Minibinder designs against a Panheteroptera DUF866 domain-containing protein

Target sequence: MVKIALNLTAEVENIVELYTSPEYEWNLKLRCTSCNEADDKWHAINPDEEVQGKGGPGSFNFQMKCKFCSNVSTIDIVKDSIRHITAKENGMIENQTIAVFDCRGVEPVAFDPQSDWIAKSEGGYTFESVDFGDDENGDAWFGYDDLAKVSVSVADLKGSFERV

Starting binder, 91 residues: DEELKRRIERLMRLLDRVMKNNANRARRFRRRRERLERAARGRKMSKRQRRRNARSLERQKSQLKKQEKQAKKIVEDLLERLEKLMKELQQ

A model of the two together, with the target as the first chain:
């Protein structure tokens, strides 16, 4: 079993905090570590999901069987590892860990931020349904703070994976 | 003057990204809807998962409409900031 951190980088404008809502699902592409084959599908992983009919704490959030080598693999999201990301004074999110995945038999190779994020502006406004979109350099979201009368953004959002 | 030029370049890059994001927003929503619909046809989803996905798509559709309404305000704000900095550079 291997613990893998998802680290985020981004450039922000007038945003101080970024985090996931309770509805958020982690969208990952996966590679089997037994045969090194990756499928082309995005897998949504929910921290509240329990697989194989097991109830209670400690059940798997996600399970798959490799269609190439039949190896059975699992992922658990370490719930107390999920963090709010804060922007630095320079307007950057610099390689901050947002979640840790406990992986057996697979490793994540890509992350799609999608939707259901929450962002807090410098002006004190909370954007409760932030939706990231594709951009040349990474995913981006643009908004308008009607209270402060300024535009806000999170741009070049990129995820990377690191063994921990 | 070099600081002003750097700030102008940052705003120009930001404006370019906003324009591209505005142009791609509807297409991105359609791709996500299609991905979820394909998964549903494959019968991989539980009834609970289907309801969760439907709610998520509705939130994304609502956010798409909000973002389209705000798109003009965002562009106007960035152009206004850019104009002010360009005037400062001329002085």
């Amino acid at each position: 079993m291997v613990k893998i951190a998802l680290n985020l980088t981004a450039e922000v404008e007038n945003i101080v905090e970024l985090y996931t809502s309770p509805e958020y699902e982690w969208n990952l592409k996966l590679r089997c570590t037994s045969c090194n084959e990756a499928d082309d599908k995005w897998h949504a992983i929910n921290p509240d999901e329990e697989v194989q009919g097991k109830g209670g704490p400690g059940s798997f959030n996600f399970q798959m069987k490799c269609k190439f080598c039949s190896n059975v693999s699992t992922i658990d999201i370490v719930k107390d590892s999920i963090r709010h990301i804060t922007a630095k004074e320079n307007g950057m999110i610099e390689n901050q860990t947002i979640a840790v995945f406990d992986c057996r038999g697979v490793e994540p190779v890509a992350f799609d931020p999608q939707s259901d994020w929450i962002a807090k502006s410098e002006g004190g406004y909370t954007f409760e349904s932030v939706d990231f979109g594709d951009d040349e350099n990474g995913d981006a979201w643009f908004g308008y703070d009607d209270l402060a009368k300024v535009s806000v953004s999170v741009a070049d959002l990129k995820g990377s994976f690191e063994r921990v | 003057d070099e600081e002003l030029k750097r700030r102008i370049e940052r705003l120009m890059r930001l404006l370019d990204r906003v324009m591209k994001n505005n142009a791609n927003r509807a297409r991105r929503f359609r791709r996500r809807r299609e991905r979820l619909e394909r998964a549903a046809r494959g019968r991989k989803m539980s009834k609970r998962q289907r309801r969760r996905n439907a709610r998520s798509l509705e939130r994304q559709k609502s956010q798409l409409k909000k973002q389209e309404k705000q798109a003009k305000k965002i562009v106007e704000d960035l152009l206004e900031r850019l104009e002010k900095l360009m005037k400062e550079l001329q002085q």

The site on the DUF866 domain-containing protein combined an aromatic patch, F142 and Y144, with many acidic residues, including E11, E13, D116 and D131. The binder laid two helices across it. L14, V18 and N21 of helix 1 and I74 of helix 2 covered target F142, while arginines from both helices paired with the acids. All structures and outcomes here were computed, and none was checked by experiment.

1. The first design combined V18→A in helix 1 with K73→P in helix 2. V18 had rested on target F142, and K73 had lain against target Y144 while pairing with D146. In this variant, predicted recognition of the target improved over the start, making it the current lead. Both new residues kept their aromatic partners, the D146 salt bridge disappeared, and binder N21 gained a hydrogen bond to the target's A140 backbone. The smaller alanine may have let helix 1 settle closer, though neither mutation was tested alone.

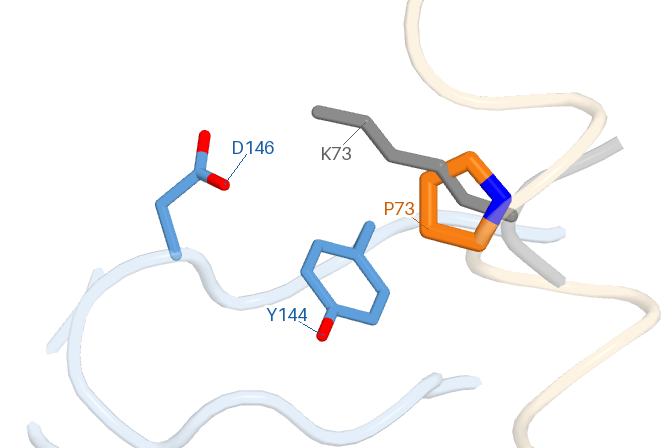
K73→P beside target Y144 and D146, with the old side chain gray, the new one orange and target residues blue. Dashes in these pictures mark polar contacts in a single prediction; only those that persist from model to model count as bonds in the text.

2. R28→Y, R31→Y, Q67→Y and P73→W introduced aromatic rings. R28 had grazed target D134, R31 had no steady partner, Q67 had brushed target W141 and F142, and P73 had rested on Y144. The predicted verdict was a large loss. Binder Y67 reached target F142 and W73 stayed on Y144, but binder N21 and R32 lost their hydrogen bonds to the target backbone. The added bulk may have unsettled the helices.

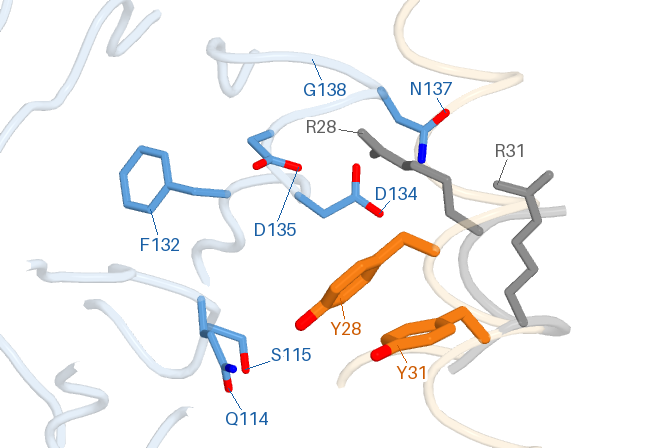
R28→Y and R31→Y near target F132, D134 and N137.

3. N24→D and P73→D placed acids at a position with no steady contact and at one facing target Y144. This binder was predicted to underperform the current lead. D73 still touched target Y144 and contacts were gained elsewhere, so the contacts did not explain the result. Negative charge may simply have suited this acidic surface poorly.

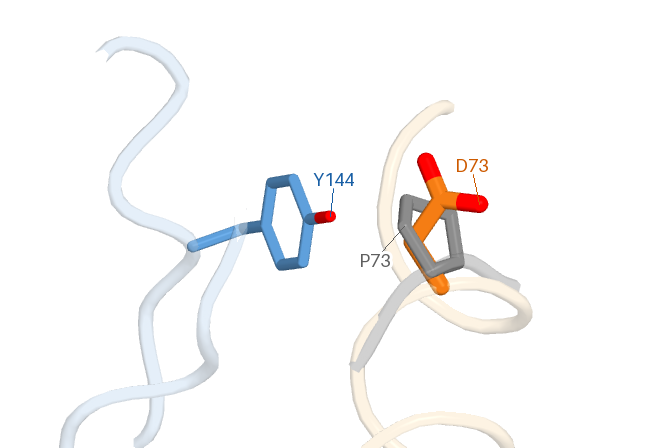
P73→D beside target Y144.

4. R10→M, A18→D, R32→K and R81→T came together. R10 had paired with target E11 and E13, A18 had touched F142, and R32 and R81 had paired with target D131 and E13, respectively. Modelled binding showed a large loss relative to the current lead, with no reliable placement of the binder. Removing salt bridges and setting an acid against an aromatic ring were both plausible causes.

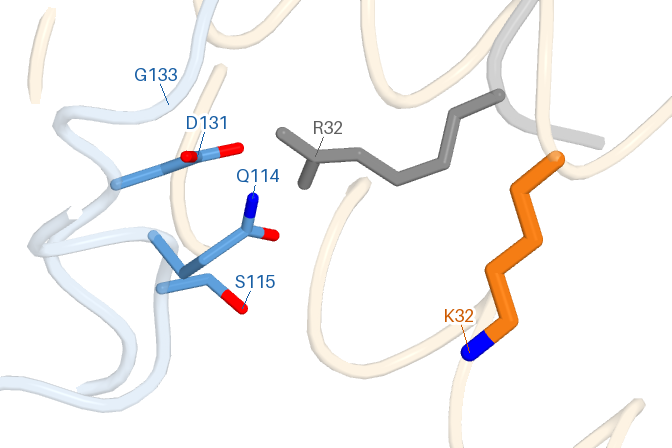
R32→K overlaid on the earlier pose, near target D131 and G133.

5. This design carried R17→K, N24→Q, R28→L and R52→K. R17 had contacted target A140, F142 and D156, N24 had no steady partner, R28 had grazed target D134, and R52 had engaged target E23 and E25. Predicted recognition improved over the current lead, and all four mutations were carried forward. K17 added a salt bridge to target D139, Q24 and L28 settled on the target loop around N137, and K52 kept target E25. Binder R25 also gained bonds to target D131 and F132, suggesting that a better fit along this loop was the shared benefit.

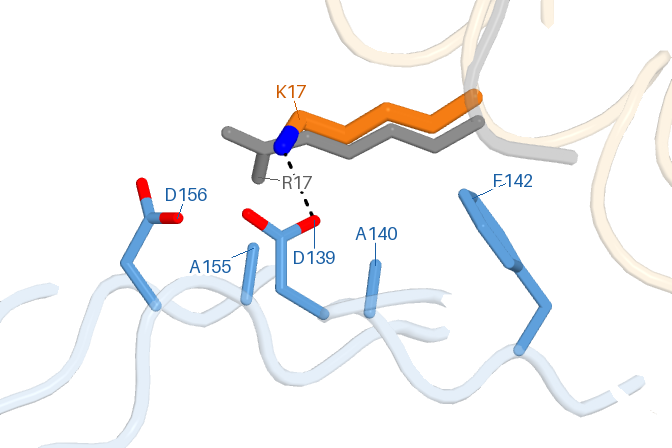
R17→K among target D139, A140, F142 and D156.

6. Next came R10→A, Q24→M, R32→H and Q70→M. On the target, R10 had held E11, E13 and the V12 backbone, Q24 had touched N137 and G138, R32 had met Q114 and D131, and Q70 had leaned on Y144. The computed verdict was a large loss, and no dependable pose emerged. Losing two arginines that paired with acids probably contributed.

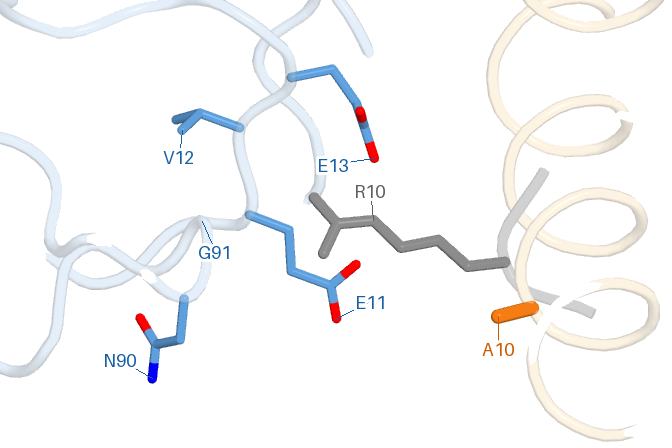
R10→A overlaid on the earlier pose, near target E11, V12 and E13.

7. Q24→E, Q67→S, P73→A and L78→T altered both helices. Q24 had lain on target N137 and G138 and P73 on target Y144, while Q67 and L78 had only skimmed the area around target F142. The binder was predicted to fall far short of the current lead and could not be placed with confidence. Glutamate beside an acidic loop may have been repelled, and the serine and threonine may have weakened helix 2.

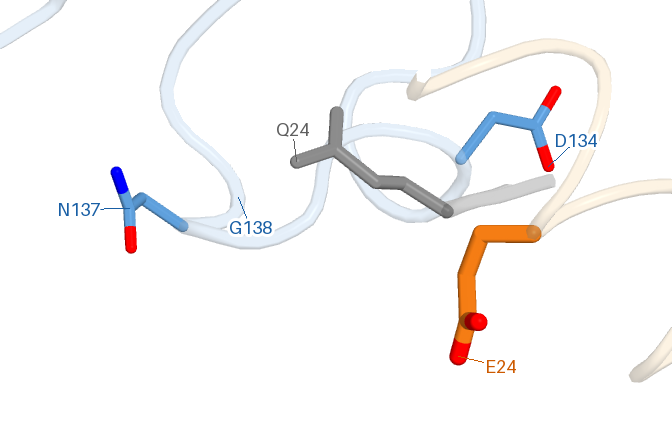
Q24→E near target D134, N137 and G138.

8. The mutations were R31→Y, Q63→T, L78→M and R81→S. On the target, R31 had paired with D134 and E136, Q63 had touched S129, L78 had grazed F142 and S151, and R81 had bonded to E13 and S151. Predicted binding dropped far below that of the current lead. T63 hydrogen-bonded to target S129 and M78 remained marginal, but Y31 and S81 found no steady partners. The missing salt bridges were the likeliest cost.

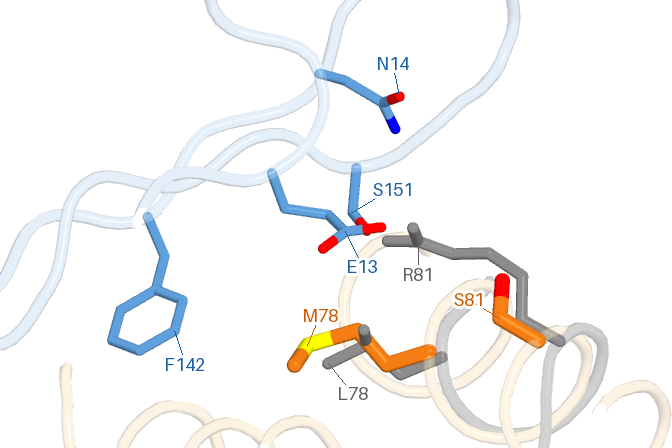
R81→S and L78→M near target E13, F142 and S151.

9. Q24→K and R32→K put lysines in helix 1, where Q24 had touched target N137 and G138 and R32 had met target Q114 and D131. Predicted recognition was far poorer than in the current lead. K24 formed a salt bridge with target D139, but K32 made no lasting contact, and binder R25 and L28 lost part of their hold on the loop. Positive charge alone was apparently not enough here.

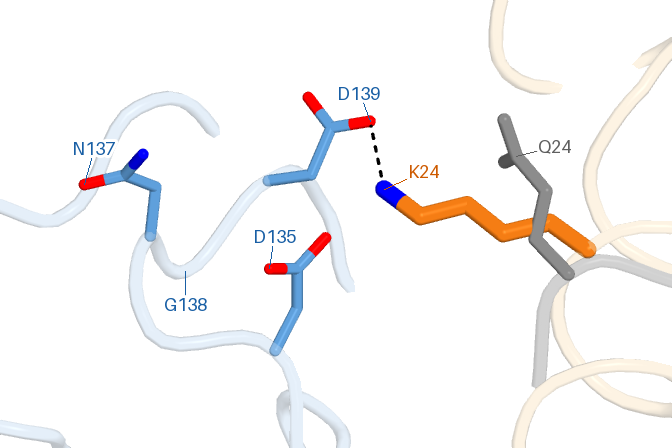
Q24→K near target N137, G138 and D139.

10. Q60→T, Q63→S, P73→Y and R81→N all lay in helix 2. The old residues had touched, in order, target S115, S129, Y144, and E13 together with S151. The predicted verdict was a heavy loss. Y73 stayed on target Y144, but the other three lost their partners, and binder Q24 left the loop. The shorter side chains probably could not span the gap.

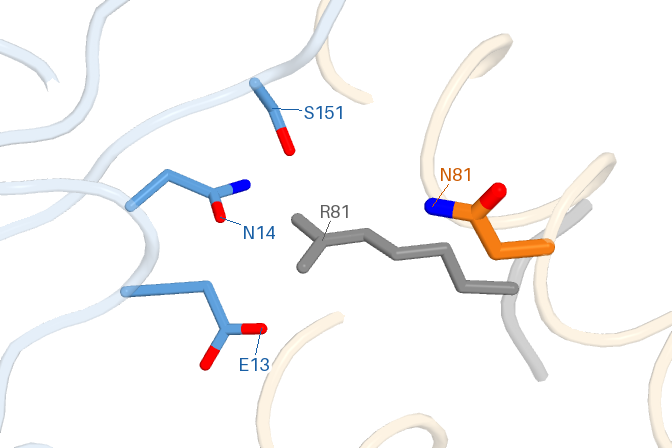
R81→N near target E13, N14 and S151.

11. R25→K was paired with A71→H. R25 had hydrogen-bonded to the target backbone at D131, F132, G138 and A140 and formed a salt bridge with D131, whereas A71 had no steady contact. This binder roughly matched the current lead in the prediction and was not adopted. K25 kept the backbone bonds to target D131 and A140, and H71 stayed unengaged. Lysine seemed to preserve enough of the arginine's role.

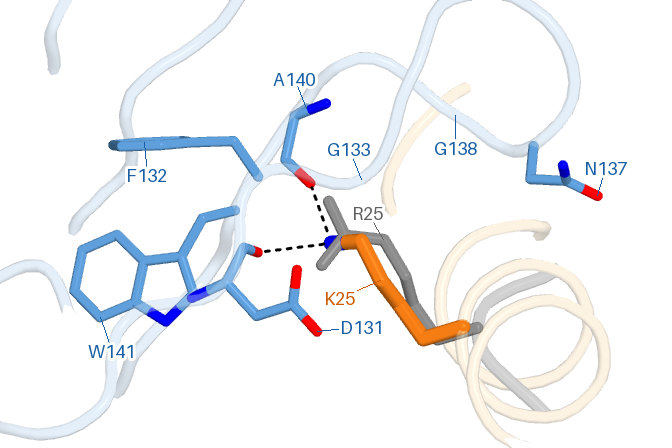
R25→K among target D131, F132, G138 and A140.

12. This design combined R25→W, Q63→L, Q70→V and L78→K. R25 had gripped the target backbone around D131, Q63 and Q70 had touched target S129 and Y144, and L78 had skimmed target F142 and S151. Computed binding showed a large loss against the current lead. L63 and V70 kept their partners and K78 gained a salt bridge to target E13, but W25 made no steady contact. Tryptophan probably could not replace the hydrogen bonds offered by arginine or lysine.

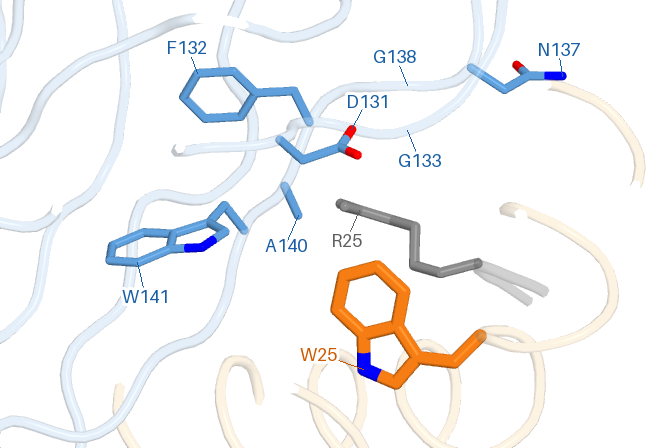
R25→W among target D131, F132, G138 and A140.

13. R32→Y and R59→V replaced an arginine on each helix. R32 had engaged target Q114 and D131, and R59 had touched target E23 while pairing with D116. Predicted recognition was much poorer than in the current lead, and the binder's position was uncertain. Neither replacement could form a salt bridge, which likely mattered on this acidic face.

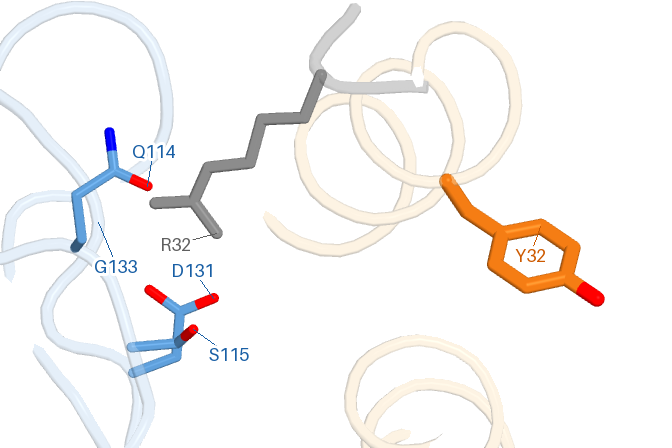
R32→Y overlaid on the earlier pose, near target Q114 and D131.

14. R32→K, S56→M, R59→K and D77→E left every charge unchanged. On the target, R32 and R59 had paired with D131 and D116, S56 had brushed S115 and D116, and D77 had touched V150 and hydrogen-bonded to S151. The modelled verdict was a large loss. E77 kept those bonds, but K32 switched to target S115 and D116, and M56 and K59 made only glancing contact. Arginine's reach and broad charged tip may have been needed to hold the original arrangement.

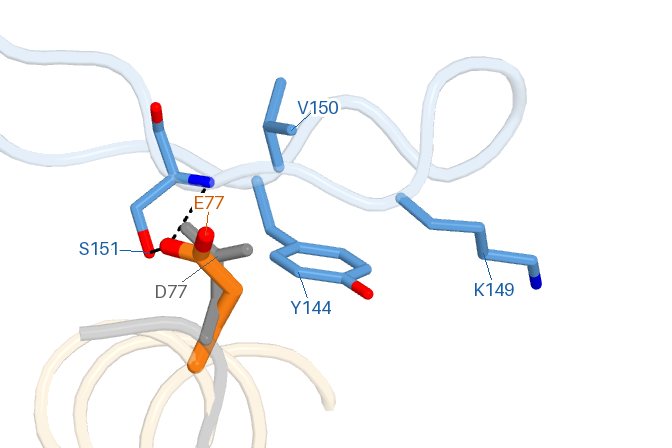
D77→E beside target Y144, V150 and S151.

15. D77→E returned alongside R10→N. D77 had engaged target V150 and S151, and R10 had held target E11, E13 and the V12 backbone. Predicted binding fell far below that of the current lead. E77 again kept its hydrogen bonds, while N10 hardly reached the two target glutamates. That pointed to the lost arginine, although a cost from the longer acid could not be excluded.

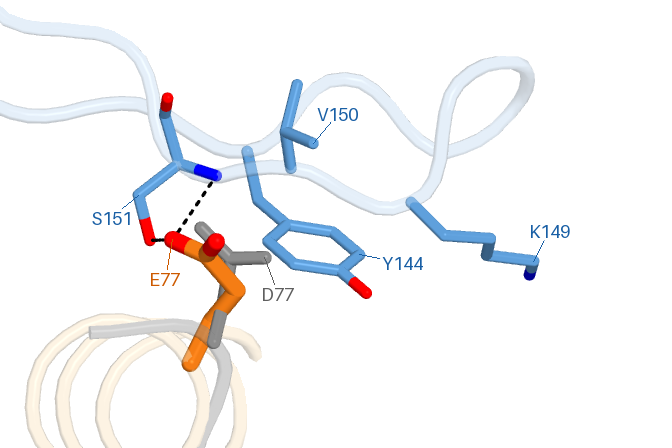
D77→E near target K149, V150 and S151.

16. R10→F, R27→A, R59→K and I74→V were made together. On the target, R10 had paired with E11 and E13, R27 had grazed N137, R59 had met E23 and D116, and I74 had nestled among F142, G143, Y144 and S151. The binder was predicted to underperform the current lead. V74 kept the same neighbours, K59 paired with both its acids, and A27 had no steady partner. F10 lay against the target glutamates without salt bridges, a likely cost that binder R7 may have softened by pairing with target E13.

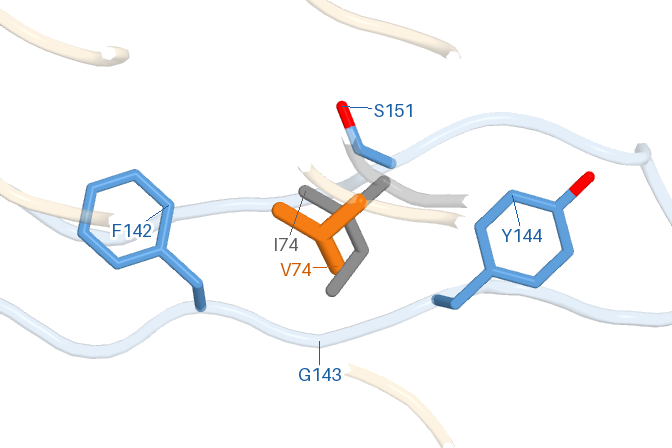
I74→V among target F142, G143, Y144 and S151.

17. N21→I, R59→L, I74→W and D77→M made the interface more hydrophobic. N21 had bonded to the target's A140 backbone, R59 to target D116 and D77 to target S151, while I74 had covered the aromatic patch. Modelled recognition was far poorer than in the current lead. The pose shifted, with I21 on target A140 and F142, L59 on E128, W74 on F142 and G143, and M77 around V150. The new packing apparently did not repay the lost polar bonds, and tryptophan may have been too large.

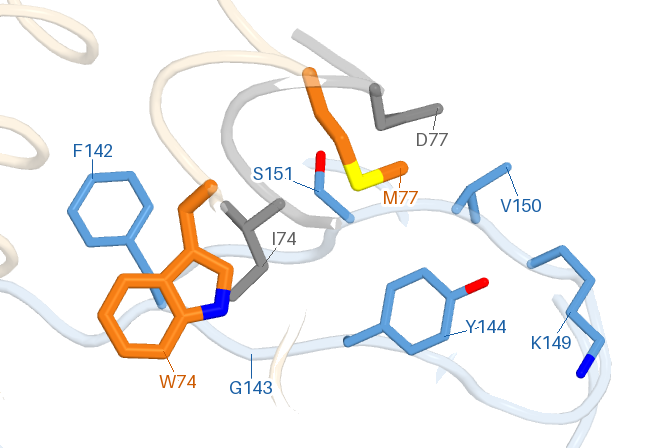
D77→M and I74→W near target F142, Y144, V150 and S151.

18. R32→V and R48→H replaced arginines that had paired with target D131 and E49, respectively. The predicted verdict was a large loss, with no trustworthy pose. The E49 salt bridge had vanished in design 11 without evident cost, so the change at binder position 32 was the stronger suspect.

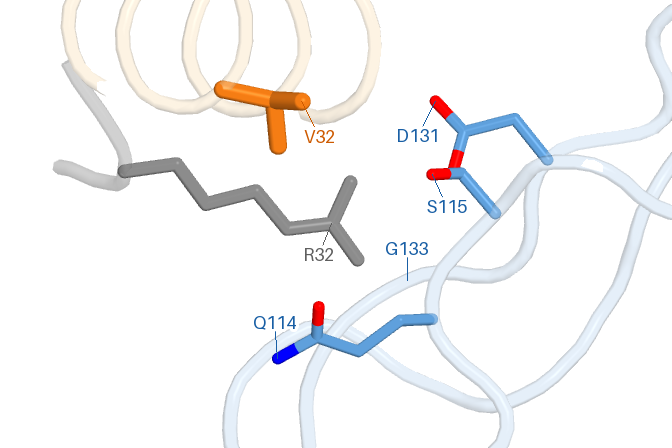
R32→V overlaid on the earlier pose, near target Q114 and D131.

The best design overall was design 5, carrying R17→K, V18→A, N24→Q, R28→L, R52→K and K73→P. It was predicted to be far better than the start, and its interface was modelled with confidence.

Final sequence: DEELKRRIERLMRLLDKAMKNNAQRARLFRRRRERLERAARGRKMSKRQRRKNARSLERQKSQLKKQEKQAKPIVEDLLERLEKLMKELQQ

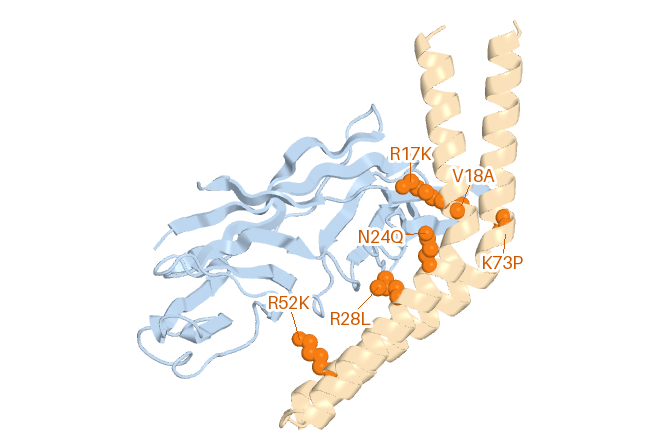
The final complex, with the target pale blue, the binder pale orange and side chains that differ from the start as orange spheres.

The predictions favored a compact core on target F142 and Y144, supplied by binder L14, A18, P73 and I74, with N21 and D77 hydrogen-bonding to the adjoining target strands. Along the target stretch from D131 to A140, they favored lysine at binder position 17, glutamine at 24, arginine or lysine at 25 and leucine at 28. Around the core they favored arginines matched to target acids: R10 to E11 and E13, R81 to E13, R59 to D116, and R32 to D131. Every design that replaced R32, even with lysine, fared far worse.

Because mutations always came in groups, these preferences remained inferences. The predictions argued against adding acids near this acidic surface, shortening side chains that reached polar partners, and trading salt bridges or backbone hydrogen bonds for hydrophobic bulk.